Engineer: The target is a bacterial STAS/SEC14 domain-containing protein.

Target sequence: MFTVVKEQGPNVIVEAEGMIHSSDYDVLTPTLEGVVKEHGHANLMIIAEGLKGETPRAMTKDAEFGFGVYKDVKKFALVSDETWLRVAVHMMSPFTGTEEKVFGLDERADAEAWLTA

Starting minibinder sequence: QSKYLHGLLKEYFVNALRIIQYLGKKGNDELLEEFSKNISKASVEELAERFRRIRKRIDPLEEED

In silico complex, binder last:
Amino acid sequence: MFTVVKEQGPNVIVEAEGMIHSSDYDVLTPTLEGVVKEHGHANLMIIAEGLKGETPRAMTKDAEFGFGVYKDVKKFALVSDETWLRVAVHMMSPFTGTEEKVFGLDERADAEAWLTA
Amino acid sequence: QSKYLHGLLKEYFVNALRIIQYLGKKGNDELLEEFSKNISKASVEELAERFRRIRKRIDPLEEED
């Protein structure tokens, strides 16, 4: 489940918890599209404490997100201690112009400072 | 570029995400690191080959939405 916990200017902070379903992208994608329309770009943070994974349909939406609105994301921060999430972010890295950085769960404040700089 | 190639790339990413998530659930950091090695420099063809090699070593993922 994605929960938008903060939206400030171009900056969108999302908590990711449990299983991500395809419907979570039906909320996230329009949210970022609106921010991009208003501000010309977006910065995205995902805080992934307790994230278990994504459903197959959500993975398809993830790929569509990555080749869609994510092209207008300048900075992406992942806040997680999990290796598989770090690998997932790095897998997408060569196909985007987005500046991407991974932070530990105890580094949320540093992540937010980096995202908004 | 053709819509056909774009669709194939999406399918490779979905399959890679399935493998990464499966390996994460099993706690197999060795295979995760093997899959991710120099991934930022990997071509689509190299990612597909890594996926094929790792898939021979794991069970298929079963998922629902």
């Amino acid at each position: 489940m994605f929960t938008v916990v903060k939206e400030q200017g171009p900056n969108v902070i999302v908590e990711a918890e449990g299983m991500i379903h395809s419907s979570d992208y039906d909320v996230l994608t329009p949210t970022l599209e609106g921010v991009v329309k208003e501000h010309g770009h977006a910065n995205l943070m995902i805080i992934a404490e307790g994230l278990k994974g994504e459903t197959p349909r959500a993975m398809t939406k993830d790929a569509e997100f990555g080749f869609g609105v994510y092209k207008d994301v300048k900075k992406f921060a992942l806040v997680s201690d999990e290796t598989w999430l770090r690998v997932a972010v790095h897998m997408m890295s060569p196909f985007t112009g987005t500046e991407e950085k991974v932070f530990g769960l105890d580094e949320r404040a540093d992540a937010e400072a980096w995202l908004t700089a | 570029q053709s819509k056909y190639l774009h669709g194939l790339l999406k399918e490779y990413f979905v399959n890679a995400l399935r493998i990464i998530q499966y390996l994460g659930k099993k706690g197999n950091d060795e295979l995760l690191e093997e899959f991710s090695k120099n991934i930022s420099k990997a071509s689509v063809e190299e990612l597909a080959e890594r996926f094929r090699r790792i898939r021979k070593r794991i069970d298929p993922l079963e998922e629902e939405d």

Analyst: The structures and binding effects, however plausible, are all predicted rather than measured.

Engineer: Trial 1 mutates the binder with Ile20Glu and Ile39Thr. What happens?

Analyst: Predicted affinity decreases. Ile20, in helix 1, touches the target's Trp84, Val87, Ala88 and Met91, while loop residue Ile39 meets target His90 and Met91. The variant cannot be placed reliably. Polar side chains probably suit this greasy patch poorly, though neither mutation is isolated.

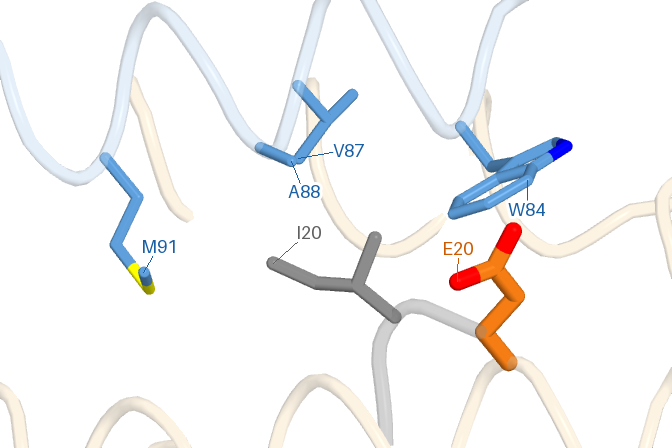
Ile20Glu, laid onto the earlier pose, near target Trp84, Val87 and Met91, with the old side chain gray, the new orange and target residues blue. Only one of the repeated predictions is pictured each time, with dashes for its possible hydrogen bonds; the text follows the consensus of the predictions, so the two can differ.

Engineer: Trial 2 combines Phe13Tyr, Val14Met, Leu17Gly and Glu33Val. How does it compare?

Analyst: It comes out about level in the prediction, so the starting design remains the incumbent. Tyr13 keeps the target's Phe67 and Met92 but loses Met91 and Phe95, and Met14 shifts from target Met59 to Thr60. Gly17 gives up most of leucine's packing, and Val33 loses the salt bridge to target Arg86. Binder Tyr12 may compensate by hydrogen bonding to the target's Met91 backbone and reaching Phe95.

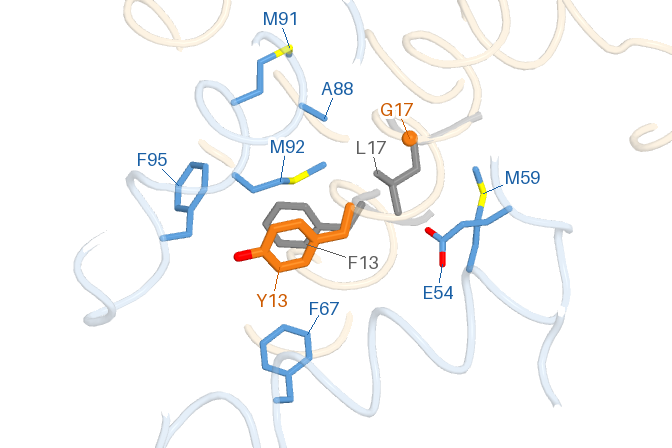
Phe13Tyr and Leu17Gly with target Met59, Phe67, Met91 and Met92.

Engineer: What about trial 3, with Leu17Glu, Lys25Gln, Leu32Met and Ser36Tyr?

Analyst: It comes out behind in the prediction, with no dependable pose. Binder Leu17 lies against the target's Met59, Asp62 and Met91, so glutamate might be repelled by the aspartate. Binder Leu32 and Ser36 both meet target Val87, where the replacements could fit poorly, whereas Lys25 only grazes target Lys52.

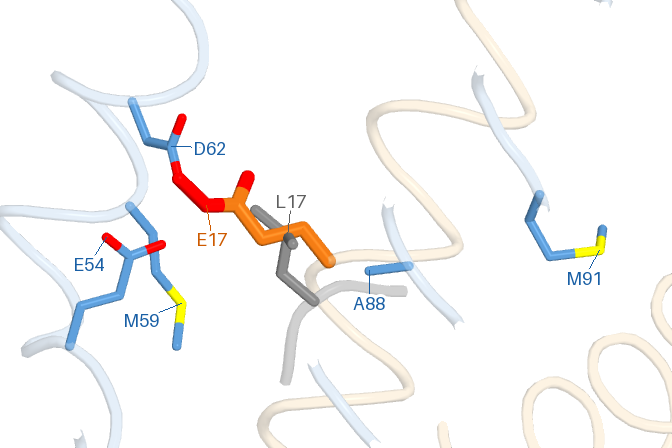
Leu17Glu with target Met59, Asp62 and Met91.

Engineer: Trial 4 brings His6Leu, Leu9Met, Leu32Tyr and Asp65Tyr.

Analyst: Predicted affinity decreases, and the placement is uncertain. Binder His6 and Leu9 rest on target Phe67, and the binder's terminal Asp65 has no steady partner. Leu32, in helix 2, fits against the target's Thr83, Trp84 and Val87, where a tyrosine ring may be too bulky.

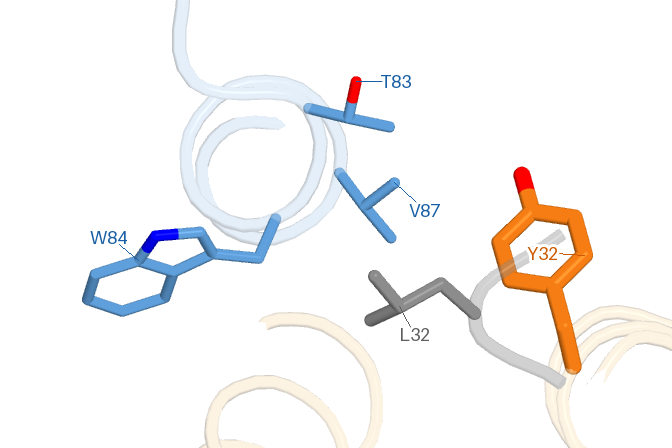
Leu32Tyr beside target Thr83, Trp84 and Val87.

Engineer: And Arg18His, Asp29Glu, Leu32Phe and Glu64Ala in trial 5?

Analyst: The prediction puts them behind, without a trustworthy pose. In the incumbent, Arg18 touches target Met59, Asp29 touches target Thr83, and Glu64 makes no lasting contact. Methionine, tyrosine and phenylalanine at binder position 32 all appear in losing variants, suggesting that leucine's shape matters, though other mutations accompany each.

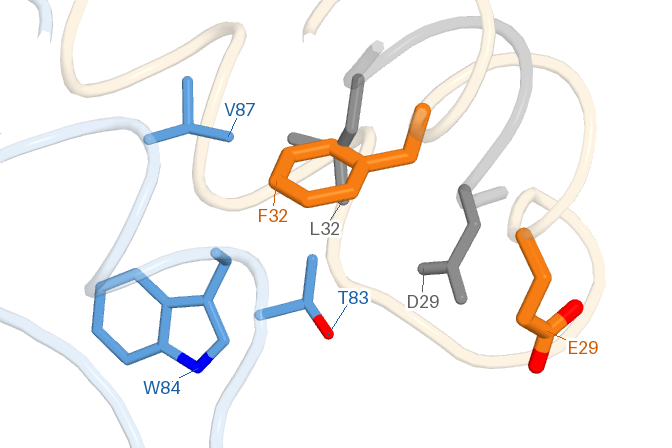
Leu32Phe and Asp29Glu beside target Thr83, Trp84 and Val87.

Engineer: Trial 6 has Ile20Val, Gly24Trp, Asp29Asn and Ser40Phe.

Analyst: Predicted affinity is essentially unchanged, and the incumbent stays. The binder's new Trp24 reaches target Lys52 and Trp84, and its Phe40 covers target His90, Met91 and Pro94. However, Val20 loses target Val87 and Ala88, and Asn29 lets go of target Thr83. The gains and losses may cancel.

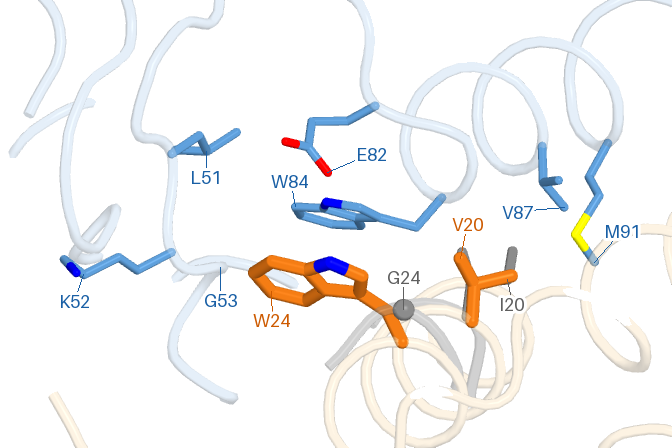
Ile20Val and Gly24Trp with target Lys52, Trp84 and Met91.

Engineer: Trial 7 pairs Ile20Val with Glu63Ala. Where does that land?

Analyst: About level in the prediction, so neither is kept. Valine holds the target's Trp84 and Val87 while losing Ala88 and Met91, and binder position 63 has no steady contact either way. A smaller nonpolar side chain seems tolerable at position 20.

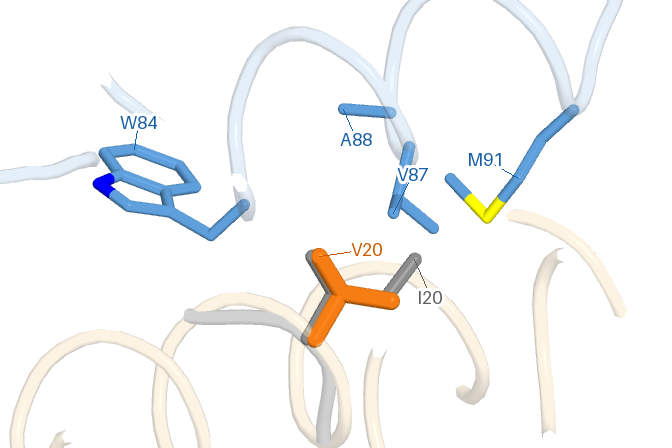
Ile20Val with target Trp84, Val87, Ala88 and Met91.

Engineer: Trial 8 changes helix 1 with His6Leu, Leu9Lys, Lys10Ile and Arg18His.

Analyst: It comes out far ahead in the prediction and becomes the incumbent. Leu6 keeps contact with target Phe67, Lys9 spans Phe67 and Phe95, and His18 adds target Pro56 to Met59. Ile10 only brushes the target's Ala63 and Phe67, where lysine sits more snugly. Binder Tyr12 gains packing with target Met91 and Phe95 and a hydrogen bond to the Met91 backbone. Better coverage of this hydrophobic surface may help, but that bond also appears in the level trials 2 and 6, and no single mutation can take the credit.

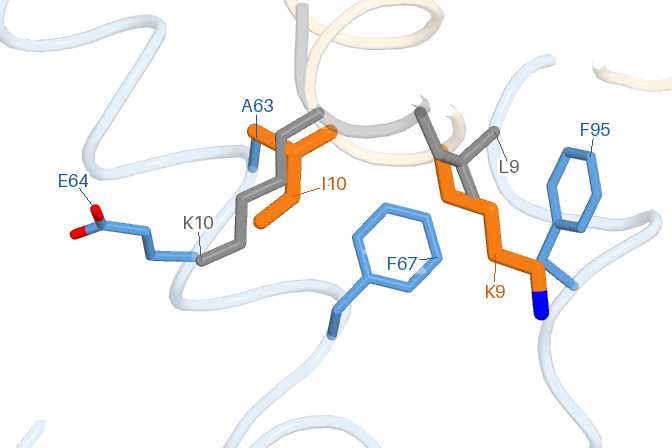
Lys10Ile and Leu9Lys near target Ala63, Phe67 and Phe95.

Engineer: What do Phe35Tyr and Val44Ile do in trial 9?

Analyst: Predicted affinity increases, and both join the incumbent. In helix 3, Ile44 meets target Phe95 as valine does, perhaps filling the space better with its extra carbon. Tyr35 has less contact with target Met91 than phenylalanine has, and some other helix 2 packing disappears, so the contacts do not clearly explain the gain.

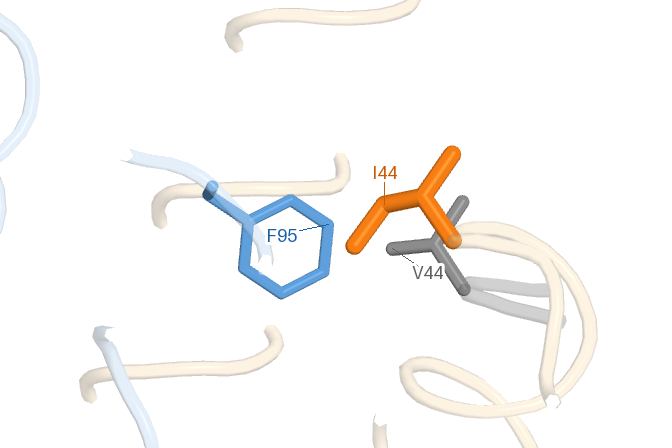
Val44Ile beside target Phe95.

Engineer: Trial 10 introduces Ile10Phe, Ile44Asp, Glu63Leu and Asp65Trp.

Analyst: Predicted affinity decreases sharply, and no reliable pose emerges. Asp44 would put a charge against target Phe95. In this incumbent, binder Asp65 hydrogen bonds to the target's Ser22 and Thr55 and lies against Arg57, an arrangement tryptophan is unlikely to preserve. Either could matter, as could replacing Ile10 beside target Ala63 or Glu63 near target Pro56.

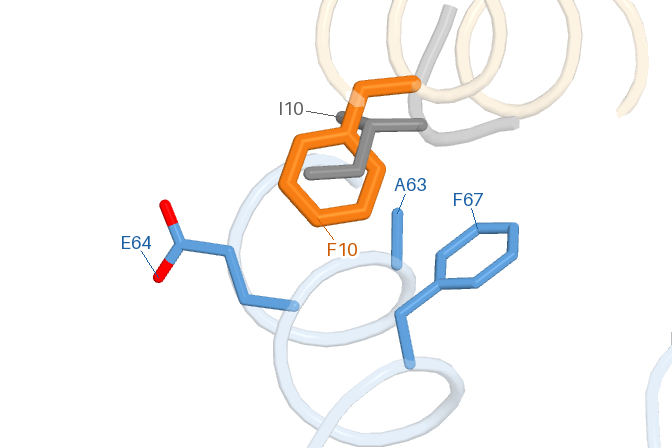
Ile10Phe near target Ala63, Glu64 and Phe67.

Engineer: How does trial 11 fare, with Leu6Val, Ile20Trp, Gln21Arg and Glu33Gln?

Analyst: Far behind in the prediction, with its placement unresolved. Tryptophan may overcrowd the space Ile20 occupies beside target Trp84. The other mutations put at risk Gln21's hydrogen bond to the target's Glu54 backbone, Glu33's salt bridge to target Arg86 and Leu6's contact with target Phe67.

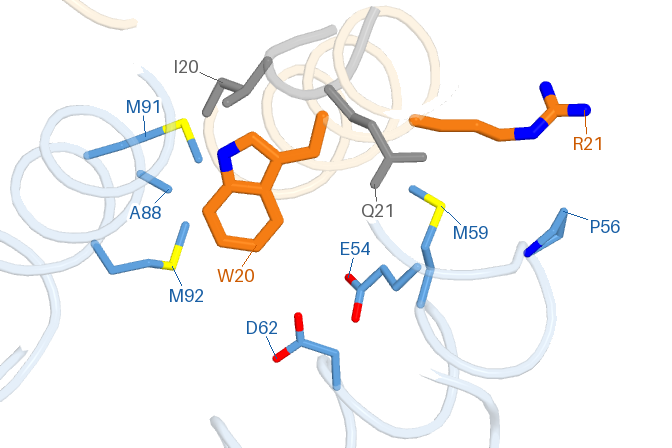
Ile20Trp and Gln21Arg with target Glu54, Met59, Ala88 and Met91.

Engineer: Trial 12 carries Leu6Pro, Leu17Glu, Glu33Tyr and Glu64Lys.

Analyst: There is a large decrease in predicted affinity, and the pose is uncertain. Proline could distort helix 1 near target Phe67, and Glu17 again brings an acid toward target Asp62. Tyr33 cannot keep the salt bridge, although trial 2 tolerates its loss. Binder Glu64 only skims target Pro56 and Arg57 beforehand.

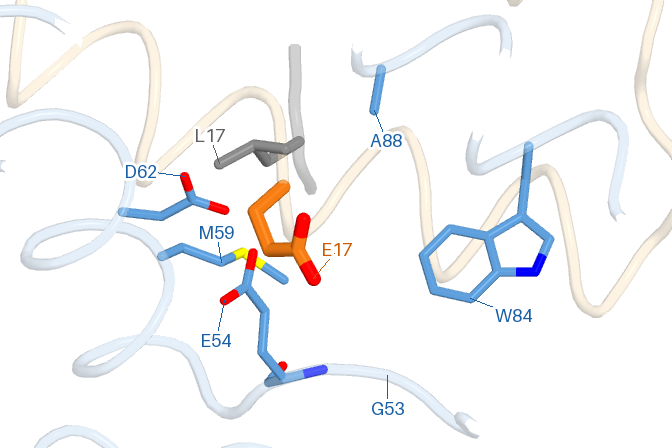
Leu17Glu, laid onto the earlier pose, near target Glu54, Met59 and Asp62.

Engineer: And trial 13, with Tyr12Asn, Leu17Val, Leu61Ala and Glu64Lys?

Analyst: It comes out far behind in the prediction and cannot be positioned with confidence. Asparagine is probably too short to reproduce Tyr12's hydrogen bond and ring contacts at target Met91 and Phe95. Val17 may reach target Met59 less well, though even glycine is tolerated there in trial 2. Binder Leu61 and Glu64 have only glancing contacts to lose.

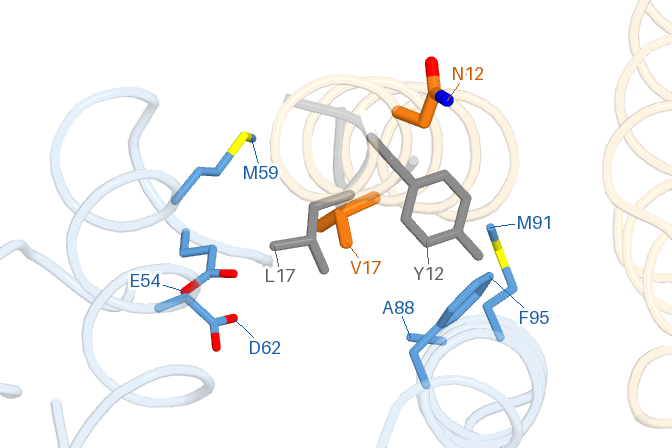
Leu17Val and Tyr12Asn with target Met59, Asp62, Met91 and Phe95.

Engineer: Trial 14 makes Lys9Asp, Phe13Met, Ile44Leu and Glu63Pro.

Analyst: Predicted affinity decreases steeply. Asp9 hardly reaches target Phe67, which lysine's longer chain lies against. Met13 trades target Met91 for Phe67, Leu44 retains target Phe95, and Pro63 stays peripheral. Binder Tyr12 and Ser36 also lose their hydrogen bonds to target Met91 and His90, respectively. Those losses plausibly outweigh new packing by binder Ile10 and Val14.

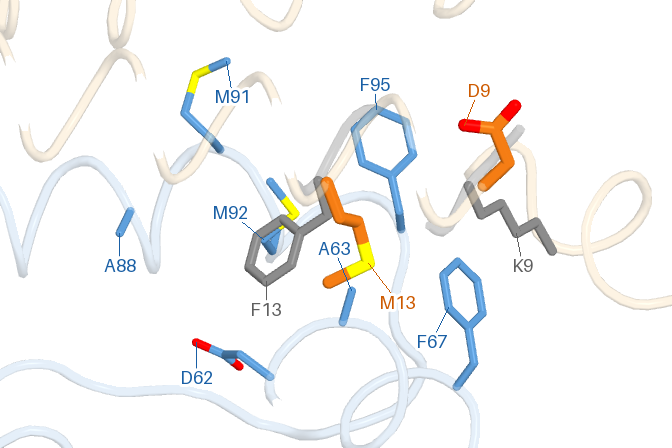
Phe13Met and Lys9Asp with target Ala63, Phe67, Met91 and Met92.

Engineer: What follows from Ser36Gly, Ile44Val, Glu64Ala and Asp65Gln in trial 15?

Analyst: The variant falls far behind in the prediction. The binder's tail disengages, losing Asp65's hydrogen bonds to target Ser22 and Thr55. Gly36 lacks serine's backbone hydrogen bond to target His90, perhaps because glycine loosens helix 2, while Val44 still meets target Phe95. The lost polar anchors are a likely cause.

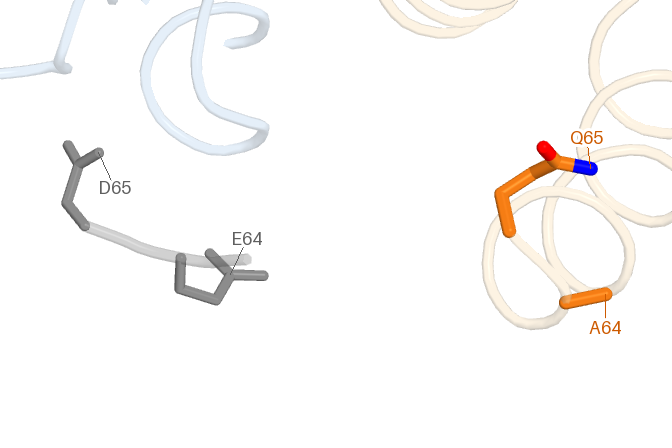
Asp65Gln and Glu64Ala, with the old binder laid onto the new pose and no target residue close enough to draw.

Engineer: Trial 16 pairs Gln21Phe with Ser40Asp.

Analyst: Predicted affinity decreases. Phe21 keeps the target's Gly53 and Met59 and adds packing with Glu54 and Trp84, but its ring cannot make glutamine's hydrogen bond to the Glu54 backbone. Binder Ile20 also loses target Met91, while position 40 still just grazes target Pro94. The extra packing apparently does not repay those losses.

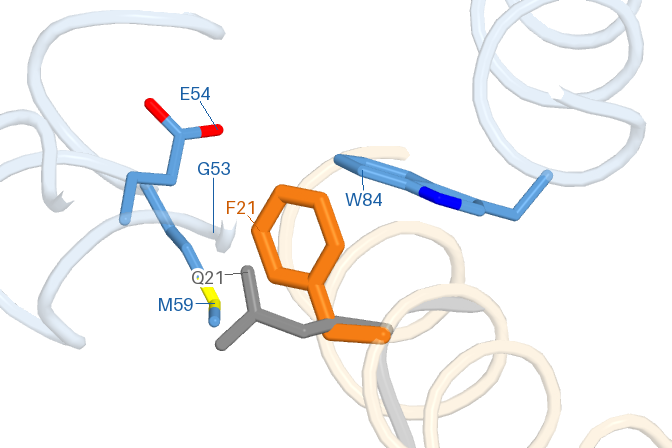
Gln21Phe with target Gly53, Glu54, Met59 and Trp84.

Engineer: Trial 17 combines Phe13Tyr, Val14Ala, Ile20Ala and Ser36Ala.

Analyst: This comes out ahead in the prediction and becomes the incumbent. Tyr13 keeps the target's Ala63, Met91 and Met92 and adds a hydrogen bond to its Ala88 backbone. Ala20 retains only target Trp84, Ala36 keeps the bond to target His90 and adds Met91, and position 14 remains marginal. Shrinking residue 20 may make room for the tyrosine hydroxyl, since that bond is absent alongside Ile20 in trial 2. Alanine also favors helices, but these effects are not separated.

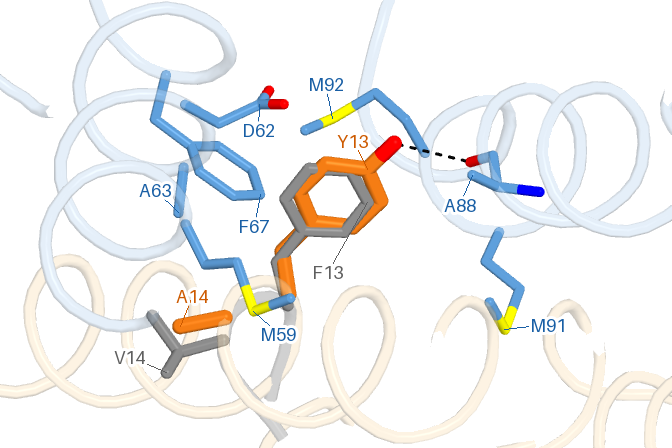
Phe13Tyr and Val14Ala with target Met59, Ala63, Ala88 and Met91.

Engineer: What about Gln21Val and Glu33Tyr in trial 18?

Analyst: Predicted affinity decreases greatly, leaving no dependable pose. Valine cannot supply Gln21's hydrogen bond to target Glu54 and may fall short of Gly53, Met59 and Trp84. Tyrosine removes the charge that pairs with target Arg86. Either loss could contribute.

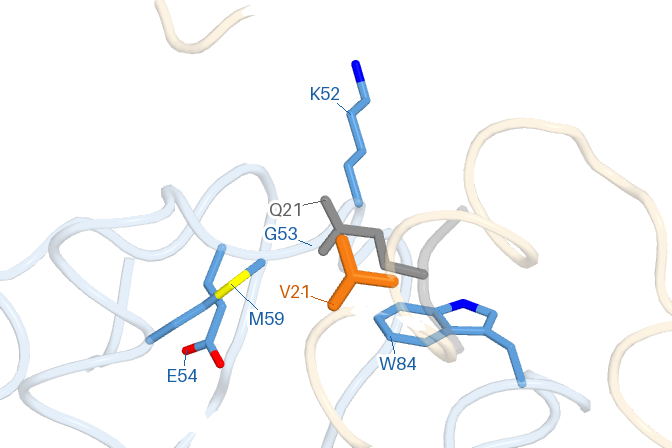
Gln21Val near target Gly53, Glu54, Met59 and Trp84.

Engineer: Which design is best overall?

Analyst: The one from trial 17, which is far ahead of the start in predicted affinity. It carries His6Leu, Leu9Lys, Lys10Ile, Phe13Tyr, Val14Ala, Arg18His, Ile20Ala, Phe35Tyr, Ser36Ala and Val44Ile, and its interface is modelled with confidence.

Final sequence: QSKYLLGLKIEYYANALHIAQYLGKKGNDELLEEYAKNISKASIEELAERFRRIRKRIDPLEEED

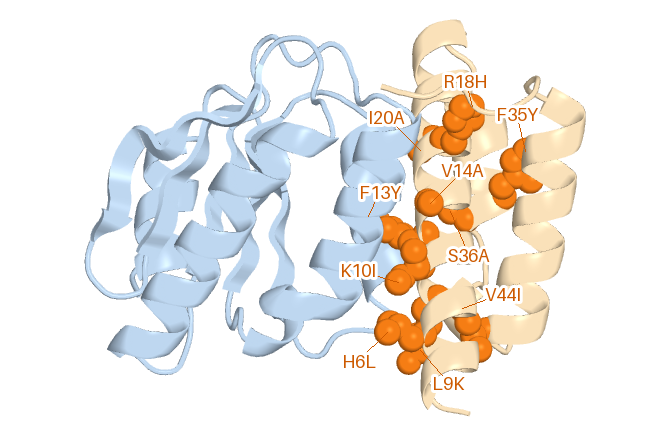
The final complex, with the target pale blue, the binder pale orange and side chains that differ from the start as orange spheres.

Engineer: So what does this target want from a binder?

Analyst: The predictions favor nonpolar coverage of the target's Met59, Phe67 and the stretch from Trp84 to Phe95. On the binder, that means leucine at 6 and a long side chain at 9 for Phe67, leucine at 17 for Met59, leucine at 32 for Trp84 and Val87, and isoleucines at 39 and 44 for Met91 and Phe95. Small residues suit positions 20 and 36, at least alongside Tyr13.

They also favor well-placed polar groups. Binder Tyr12, Tyr13 and Gln21 hydrogen bond to the target backbone at Met91, Ala88 and Glu54, respectively, and binder Asp65 engages target Ser22 and Thr55. Binder Glu33 pairs with target Arg86, though that bridge seems less essential.

The predictions disfavor variants with acids at binder positions 9, 17, 20 or 44, bulky rings at 20 or 32, proline at 6, glycine at 36, or replacements for Tyr12, Gln21 or Asp65. Because these mutations come in combinations, each preference remains an inference.